# Mutating an antibody Fv against a Chloroflexota ferredoxin-type protein

The target was a 4Fe-4S ferredoxin-type domain-containing protein from Chloroflexota, possibly just one domain of it. Its site spanned loops, helices and a little strand, mixing acidic side chains with nonpolar patches.

Target: MSANGKNLTAPWHGVPREEIDWHPTVVAERCMGCGLCVTSCGRNVFAFNYETKKAVVANPLHCMVGCSTCGTICDRDAIEFPSPGYVRHLIQEKKILRDVKKTIRENPEIYAFRVKK

Starting Fv: VH: QVQLKQSGPGLVQPGGSLSITCTVSGFSLTSYGVHWVRQSPGKGLEWLGVIWYDGSTTYNTPFTSRLSINKDNSKSQVFFKMNSLQSNDTAIYYCARSGPGGRLPLDYWGQGTLVTVSA VL: DIQMTQSPVILSVSPGERVSFSCRASQSVSGVLHWYQQRTNGSPRLLIKYATILLSGIPSRFSGSGSGTDFTLSINSVESEDIADYYCQQAYRSPHTFGAGTKLELK

Folding the sequences together gives this model.
């Protein structure tokens, strides 16, 4: 269920979200319990365990595919993701580019670059 | 459909070598890792190692001196070789697939290869 | 190496009962805990990934919970097809390690 009314587990390019393993992992040994990842993620991926004083991944399927902002902001390097090529391999295996090329070709009124003003 | 098919059962003399070929279909070895896991009554399921999409390997520490995993991407085959087998190496050996990342699960498994090391 | 301890060794239940399988890690595995089902003469089959995520095609009577060191697999109404051995696996740190398994059988 979305925290702000959006479907945070919607399929990604037609792939069911539960089939996509893109989400953070908290390396507990390096987590200092600052809470920045918990409060910064707008998709409620993290929660805070007040007994251990560590961030935990509560809703991995809420993570936006390819997003790694939480890894960037953690100065203890406590947030890890699958291999850098994971999303590219997913795109190739599911033949996503074929569908995207069709979508772009068929919808110039939506996607065309527009000179503003 | 994803499949991993393993070469048939083996009888190995003590001190001998074991070779198993895992032939995959429904996915590319250039996009996935293939792990090897064995199962025995005494030790249960034991992770042996992995070969990644780029050909790099990681082996469980007790096996580093006697285990070699290789592949041929164009033939969709992964080759498992272990040397110096003893009776406690008797087990069912599996190959299993994962996505590209050490924390990803083993989502498809081969049928297993029973390997018996005679006394 | 991270030791995975499963309990109990055997669960005997009647059809329709709720059952829970325990898996404990010797140190935190940060939710990188996968559950497998193995039927007699079969290969392991992935059921749940990252402690809580059911794979497509797995019946909704299966669920997973836990974090850190203590994990639970549950079946809220056991069916005869669920007779199998169940294994947990941590993939948080190399080498990956498995529990010794819990056998589910019907009374």
């Amino acid at each position: 269920m979305s925290a702000n009314g959006k479907n945070l587990t919607a399929p990604w390019h037609g792939v069911p979200r539960e089939e996509i393993d893109w989400h953070p992992t908290v390396v507990a040994e390096r987590c200092m319990g600052c809470g920045l990842c918990v409060t910064s993620c707008g998709r409620n991926v993290f929660a805070f365990n007040y007994e251990t004083k560590k961030a935990v991944v509560a809703n991995p399927l809420h993570c936006m595919v390819g997003c790694s902002t939480c890894g960037t902001i953690c100065d203890r390097d406590a947030i890890e993701f699958p291999s850098p090529g994971y999303v590219r391999h997913l795109i190739q295996e599911k033949k996503i580019l074929r569908d995207v090329k069709k979508t772009i070709r068929e919808n110039p009124e939506i996607y065309a670059f527009r000179v503003k003003k | 459909q994803v499949q991993l098919k393993q070469s048939g059962p083996g009888l190995v003399q003590p001190g001998g070598s074991l070779s198993i070929t895992c032939t995959v279909s429904g996915f590319s070895l250039t996009s996935y890792g293939v792990h090897w896991v064995r199962q025995s009554p005494g030790k249960g399921l034991e992770w042996l190692g992995v070969i990644w999409y780029d050909g790099s390997t990681t082996y469980n520490t007790p096996f580093t001196s006697r285990l070699s995993i290789n592949k041929d991407n164009s033939k969709s085959q992964v080759f498992f070789k272990m040397n110096s087998l003893q009776s406690n190496d008797t087990a069912i050996y599996y190959c299993a697939r994962s996505g590209p990342g050490g924390r990803l699960p083993l989502d498809y498994w081969g049928q297993g290869t029973l390997v018996t090391v005679s006394a | 190496d991270i030791q995975m301890t499963q309990s109990p060794v055997i669960l005997s239940v009647s059809p329709g009962e709720r059952v829970s399988f325990s898996c404990r890690a010797s140190q935190s595995v940060s939710g990188v805990l996968h559950w497998y089902q193995q039927r007699t003469n079969g290969s392991p089959r992935l059921l749940i990934k990252y402690a809580t995520i059911l794979l497509s095609g797995i019946p909704s009577r299966f669920s997973g919970s836990g974090s850190g060191t203590d994990f639970t697999l549950s079946i809220n109404s056991v069916e005869s097809e669920d007779i199998a051995d169940y294994y947990c696996q941590q993939a948080y740190r190399s080498p990956h390690t498995f529990g010794a398994g819990t056998k589910l059988e019907l009374k």

Numbering is sequential along each chain, and residues not marked heavy or light are the target's. The structures and binding outcomes were all predictions, with no measurements behind them.

## Light Q to N at position 27 and S to G at position 30

Light Q27 grazed E29, and light S30 hydrogen-bonded to the V26 backbone. With these mutations, predicted affinity fell sharply. No reliable pose emerged. Losing the serine hydroxyl may have mattered, but neither mutation was tested alone.

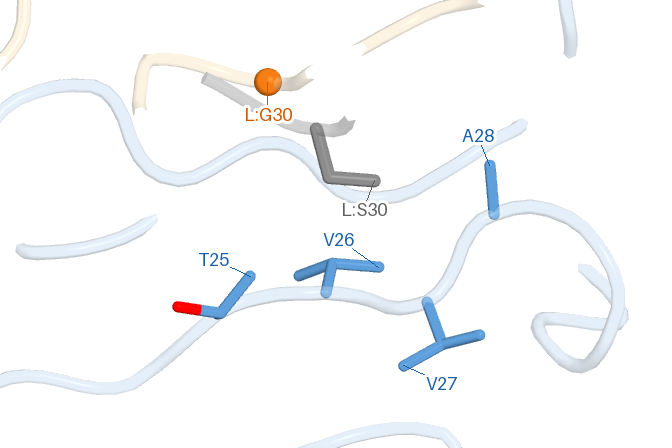
Light S to G at position 30 near target T25 to A28, with old side chains gray, new ones orange and target residues blue. Throughout, dashed lines are the polar contacts of just the one model drawn; the text goes by what most predictions agree on, which may be fewer bonds.

## Light Y to L at position 50

Light Y50 lay against D21 and H23. Leucine was predicted to be very detrimental to binding. The pose became uncertain, perhaps because a branched side chain could not replace the flat ring.

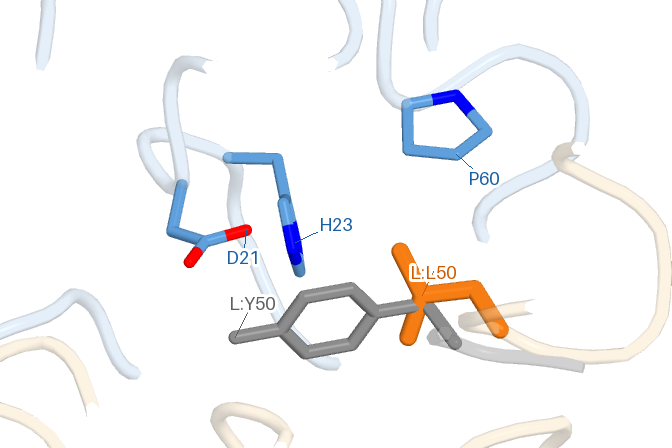
Light Y to L at position 50 near D21, H23 and P60.

## Heavy G to D at position 33 and light G to I at position 31

Neither glycine had a steady target contact. Predicted affinity went up, and this mutant became the parent sequence. Light I31 packed on V57 and P60, while heavy D33 made no steady contact. Covering that nonpolar patch plausibly helped, though the mutations were not separated. Hydrogen bonds from heavy P100 to S83 and light S56 to E19 were lost, as was heavy L104's packing on P82.

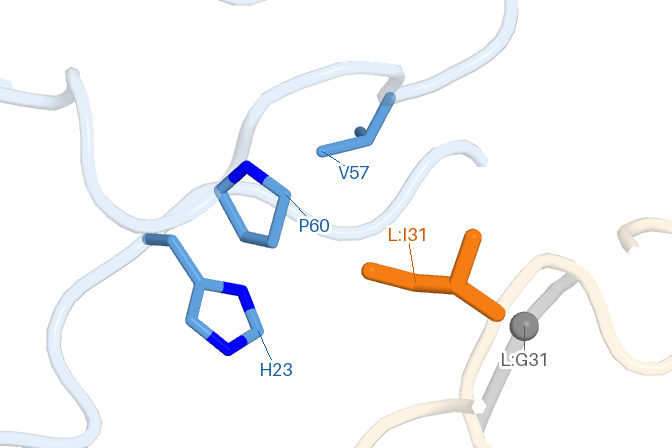
Light G to I at position 31 near H23, V57 and P60.

## Heavy T to I at position 30 and R to S at position 103; light I to T at position 53 and R to N at position 93

Heavy T30 brushed H89, and light I53 rested on P60 and L61. Heavy R103 packed on T25 and paired with E80, while light R93 paired with E29. The mutant was expected to fall far short of the parent sequence. It had no dependable pose, possibly because salt bridges and nonpolar packing were removed together.

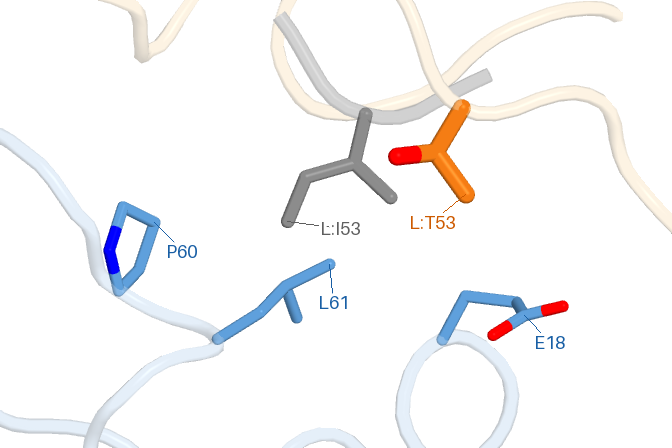
Light I to T at position 53 near E18, P60 and L61.

## Heavy Y to W at position 32, R to K at position 103 and P to L at position 105; light Y to L at position 50

Heavy Y32 hydrogen-bonded to E93, heavy R103 paired with E80, heavy P105 skimmed D21, and light Y50 met D21 and H23. The computed verdict was strongly destabilizing for binding, with no trustworthy pose. Light L50 had already fared badly alone, so the other mutations could not be judged.

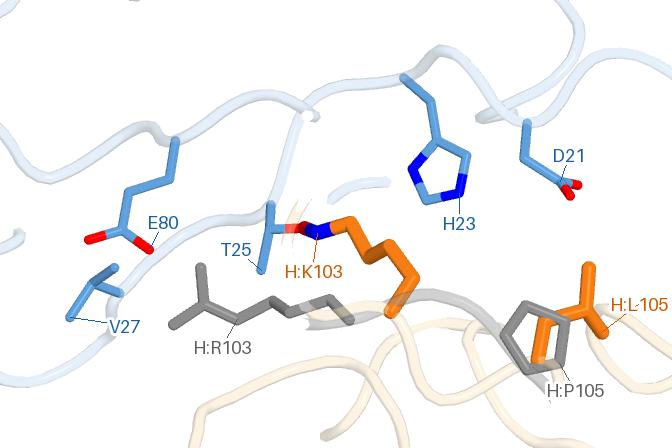
Heavy R to K at position 103 and P to L at position 105 near D21, T25 and E80.

## Heavy S to R at position 31, Y to F at position 53 and P to R at position 100; light Y to E at position 50

Heavy S31 hydrogen-bonded to H89, heavy Y53 grazed S83, heavy P100 packed on Y86, and light Y50 covered D21 and H23. Modelled binding dropped steeply, leaving the pose unresolved. Glutamate beside D21 could have been repulsive, among other possible causes.

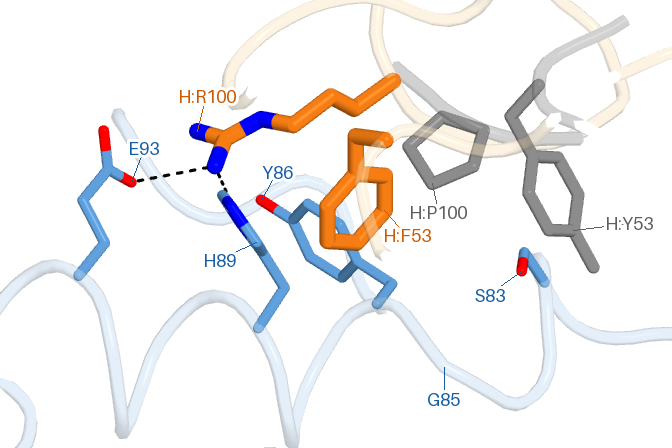
Heavy P to R at position 100 and Y to F at position 53 near S83, Y86 and H89.

## Light I to P at position 31

Light I31 sat on V57 and P60. With proline, predicted affinity decreased greatly, and no convincing pose remained. Glycine had supported a pose here, so proline probably did more than remove packing, perhaps distorting CDR-L1.

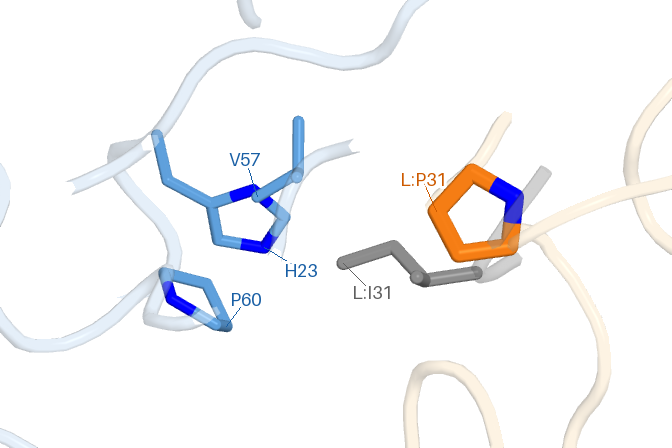
Light I to P at position 31 near H23, V57 and P60.

## Light Y to G at position 50

The tyrosine packed against D21 and H23. Glycine was predicted to be highly detrimental. It made no steady contact and the pose shifted, suggesting that the ring had helped seat the Fv. Heavy S31 switched its hydrogen bond from H89 to E93, and heavy Y32 lost its own to E93. New contacts from heavy Y53 to H89 and the heavy G102 backbone to D21 evidently did not compensate.

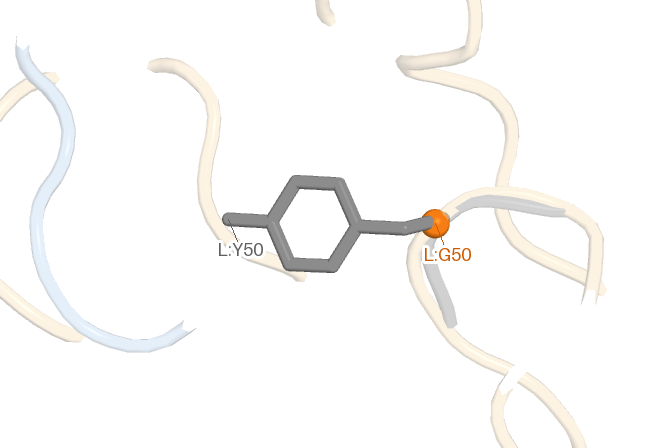
Light Y to G at position 50, with the two binders overlaid and no target residue close enough to draw.

## Heavy R to Q at position 97 and L to R at position 104

Heavy R97 lightly touched E93, and heavy L104 packed on D21 and Y86. Predicted affinity went down. Heavy R104 kept the Y86 packing and formed a salt bridge with D21, but heavy Q97 had no steady contact and light Y92 lost its hydrogen bond to the A28 backbone. Since light K49 already paired with D21, another cation may have added little.

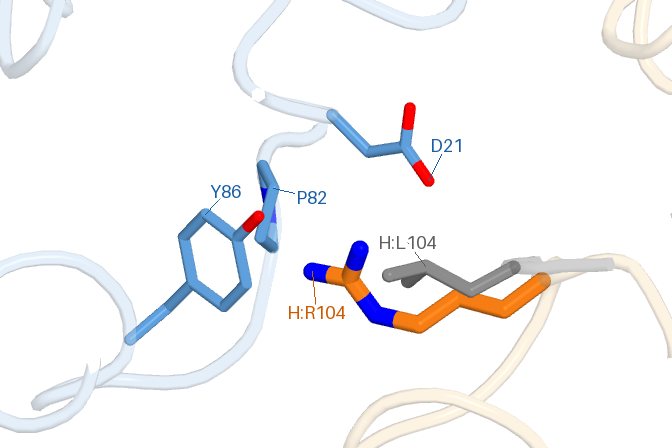
Heavy L to R at position 104 near D21, P82 and Y86.

## Heavy R to D at position 103

Heavy R103 lay on T25 and formed a salt bridge with E80. The mutant was expected to bind far more weakly than the parent sequence. No credible pose was found, likely because attraction to E80 had become repulsion.

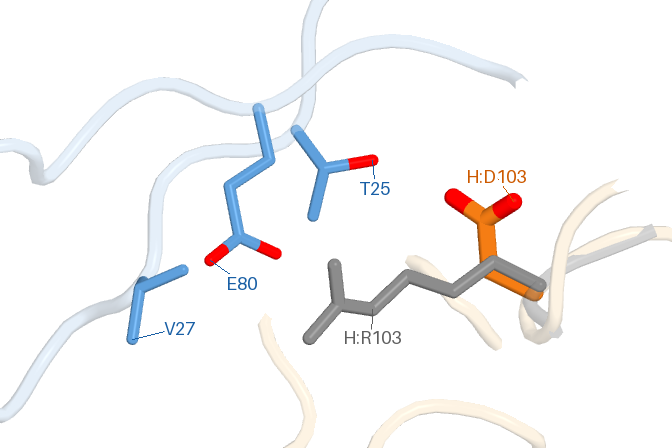
Heavy R to D at position 103, overlaid near T25, V27 and E80.

## Heavy S to D at position 31 and light I to P at position 31

Heavy S31 touched and hydrogen-bonded to H89, while light I31 covered V57 and P60. The pair was predicted to destabilize binding severely, and the pose was uncertain. The proline alone had done likewise, leaving the aspartate's effect unknown.

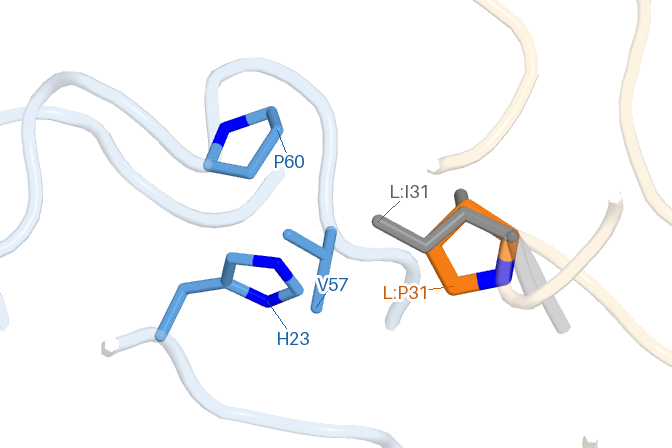
Light I to P at position 31, overlaid near H23, V57 and P60.

## Heavy F to Y at position 27 and light K to R at position 49

Heavy F27 had no steady contact. Light K49, a framework residue, formed a salt bridge with D21 and hydrogen-bonded to the E18 backbone. Modelled binding fell a long way, with no reliable pose. Arginine's broader tip may not have fit, though the heavy mutation could also have been responsible.

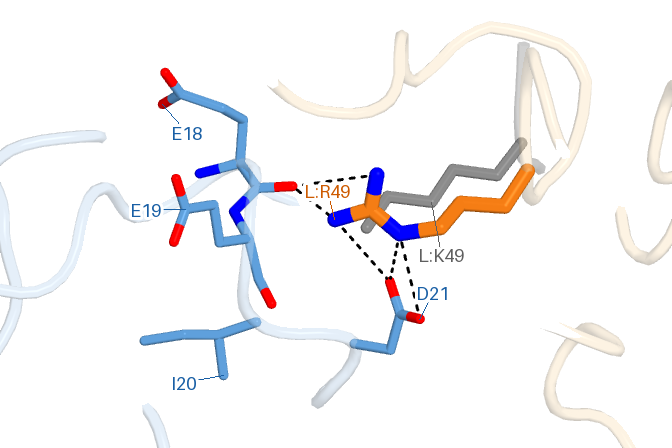
Light K to R at position 49 near E18 to D21.

## Heavy L to H at position 104

The leucine packed on D21 and Y86. Histidine increased predicted affinity, making this the parent sequence. Heavy H104 packed on P82 and Y86, and the heavy P100 backbone regained its hydrogen bond to S83. The flat ring may have fit better against those cyclic side chains.

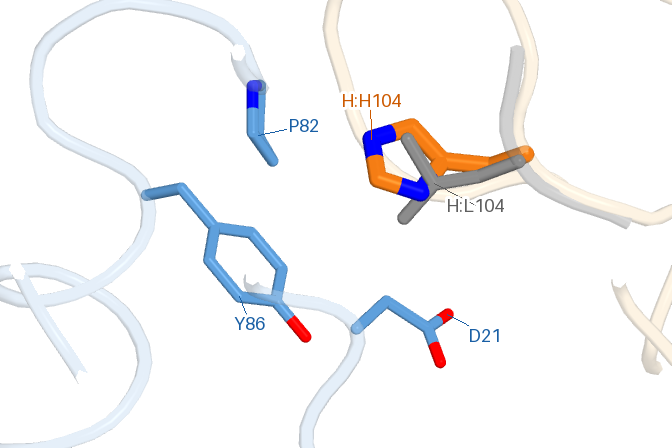
Heavy L to H at position 104 near D21, P82 and Y86.

## Light Y to G at position 50 and I to N at position 53

Light Y50 met D21 and H23, and light I53 now packed on E18, P60 and L61. The mutations were predicted to harm binding badly. The pose was unresolved, and losing the tyrosine could have sufficed to explain the drop.

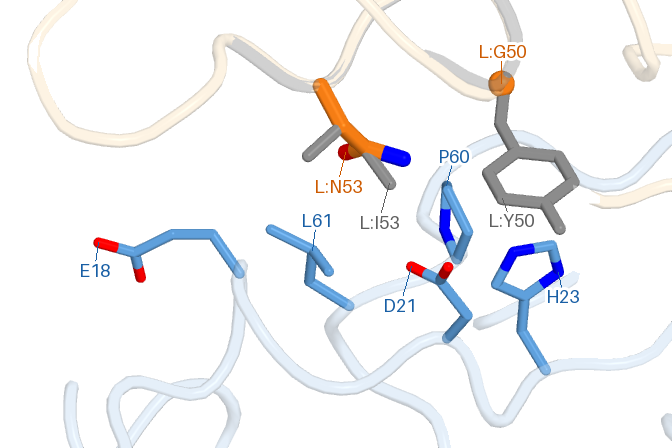
Light Y to G at position 50 and I to N at position 53, overlaid near D21, H23, P60 and L61.

## Light Y to D at position 50

The ring still rested on D21 and H23. Predicted affinity plunged, with no dependable pose. Aspartate presumably gave up the packing while putting a like charge beside D21.

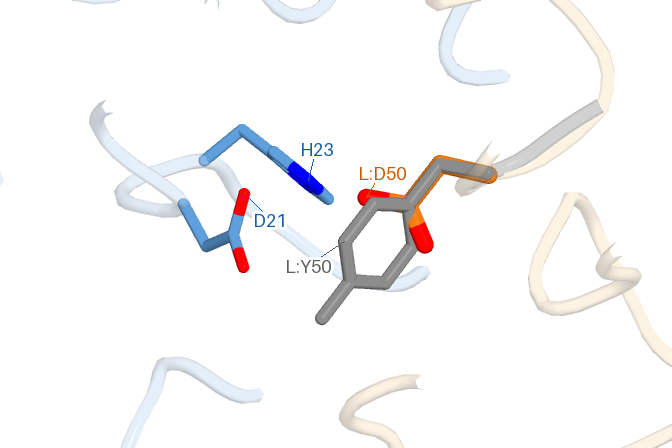
Light Y to D at position 50, overlaid near D21 and H23.

## Light I to L at position 53 and L to M at position 54

Light I53 packed on E18, P60 and L61, and light L54 brushed E18. The mutant was expected to fall short of the parent sequence. Light L53 kept P60 and L61, but neither new residue held E18, and light Y92 lost its hydrogen bond to A28. Side-chain shape may therefore have mattered beyond hydrophobicity.

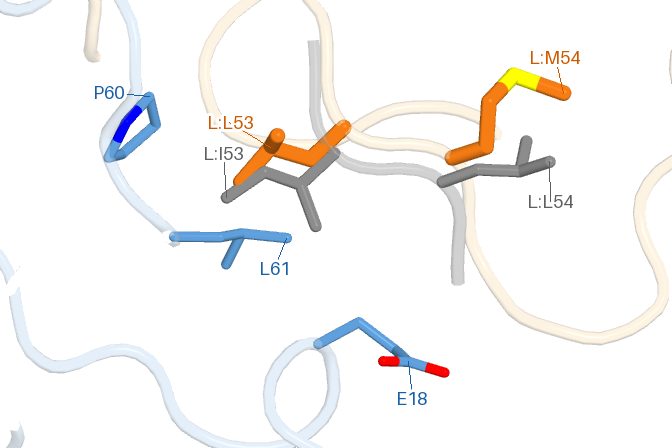
Light I to L at position 53 and L to M at position 54 near E18, P60 and L61.

## Heavy P to F at position 100 and H to M at position 104; light L to R at position 54 and H to E at position 96

Heavy P100 packed on Y86 and hydrogen-bonded through its backbone to S83. Heavy H104 met P82 and Y86, light L54 grazed E18, and light H96 had no steady contact. The computed verdict was stabilizing for binding, and all four mutations were kept.

Heavy F100 gave up the hydrogen bond but spread over S83, G85, Y86 and H89, while heavy S31 stopped packing on H89. Heavy M104 reached D21, P82 and Y86, and the light mutations added no contacts. Broader CDR-H3 packing was a plausible cause, though no mutation was isolated.

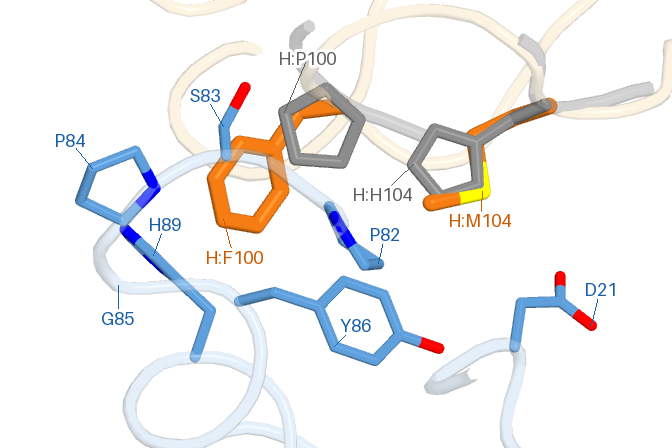
Heavy P to F at position 100 and H to M at position 104 near D21, P82 to Y86 and H89.

## The best design and what the predictions favored

That mutant was the best overall, with a confidently modelled interface and far better predicted binding than the start.

Final Fv: VH: QVQLKQSGPGLVQPGGSLSITCTVSGFSLTSYDVHWVRQSPGKGLEWLGVIWYDGSTTYNTPFTSRLSINKDNSKSQVFFKMNSLQSNDTAIYYCARSGFGGRMPLDYWGQGTLVTVSA VL: DIQMTQSPVILSVSPGERVSFSCRASQSVSIVLHWYQQRTNGSPRLLIKYATIRLSGIPSRFSGSGSGTDFTLSINSVESEDIADYYCQQAYRSPETFGAGTKLELK

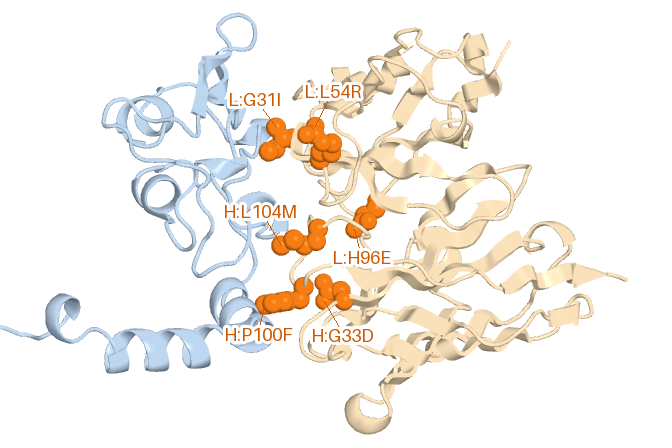
The final complex, with the target pale blue, the binder pale orange and side chains differing from the start as orange spheres.

The predictions favored tyrosine at light 50 against D21 and H23, and isoleucines at light 31 and 53 over the V57, P60 and L61 patch. Around Y86, the best combination was an aromatic ring at heavy 100 and methionine at heavy 104, where histidine also beat leucine.

Positive side chains met the target's acids: light K49 at D21, light R93 at E29 and heavy R103 at E80. Hydroxyl-bearing residues supplied hydrogen bonds: heavy S31 to H89, heavy Y32 to E93, light S30 to V26, and light Y92 to A28 and E29.

The clearest things to avoid were replacing light Y50 with a small, aliphatic or acidic residue, putting proline at light 31, and reversing the charge at heavy 103. Evidence for most other positions was weaker, resting on contacts or combined mutations.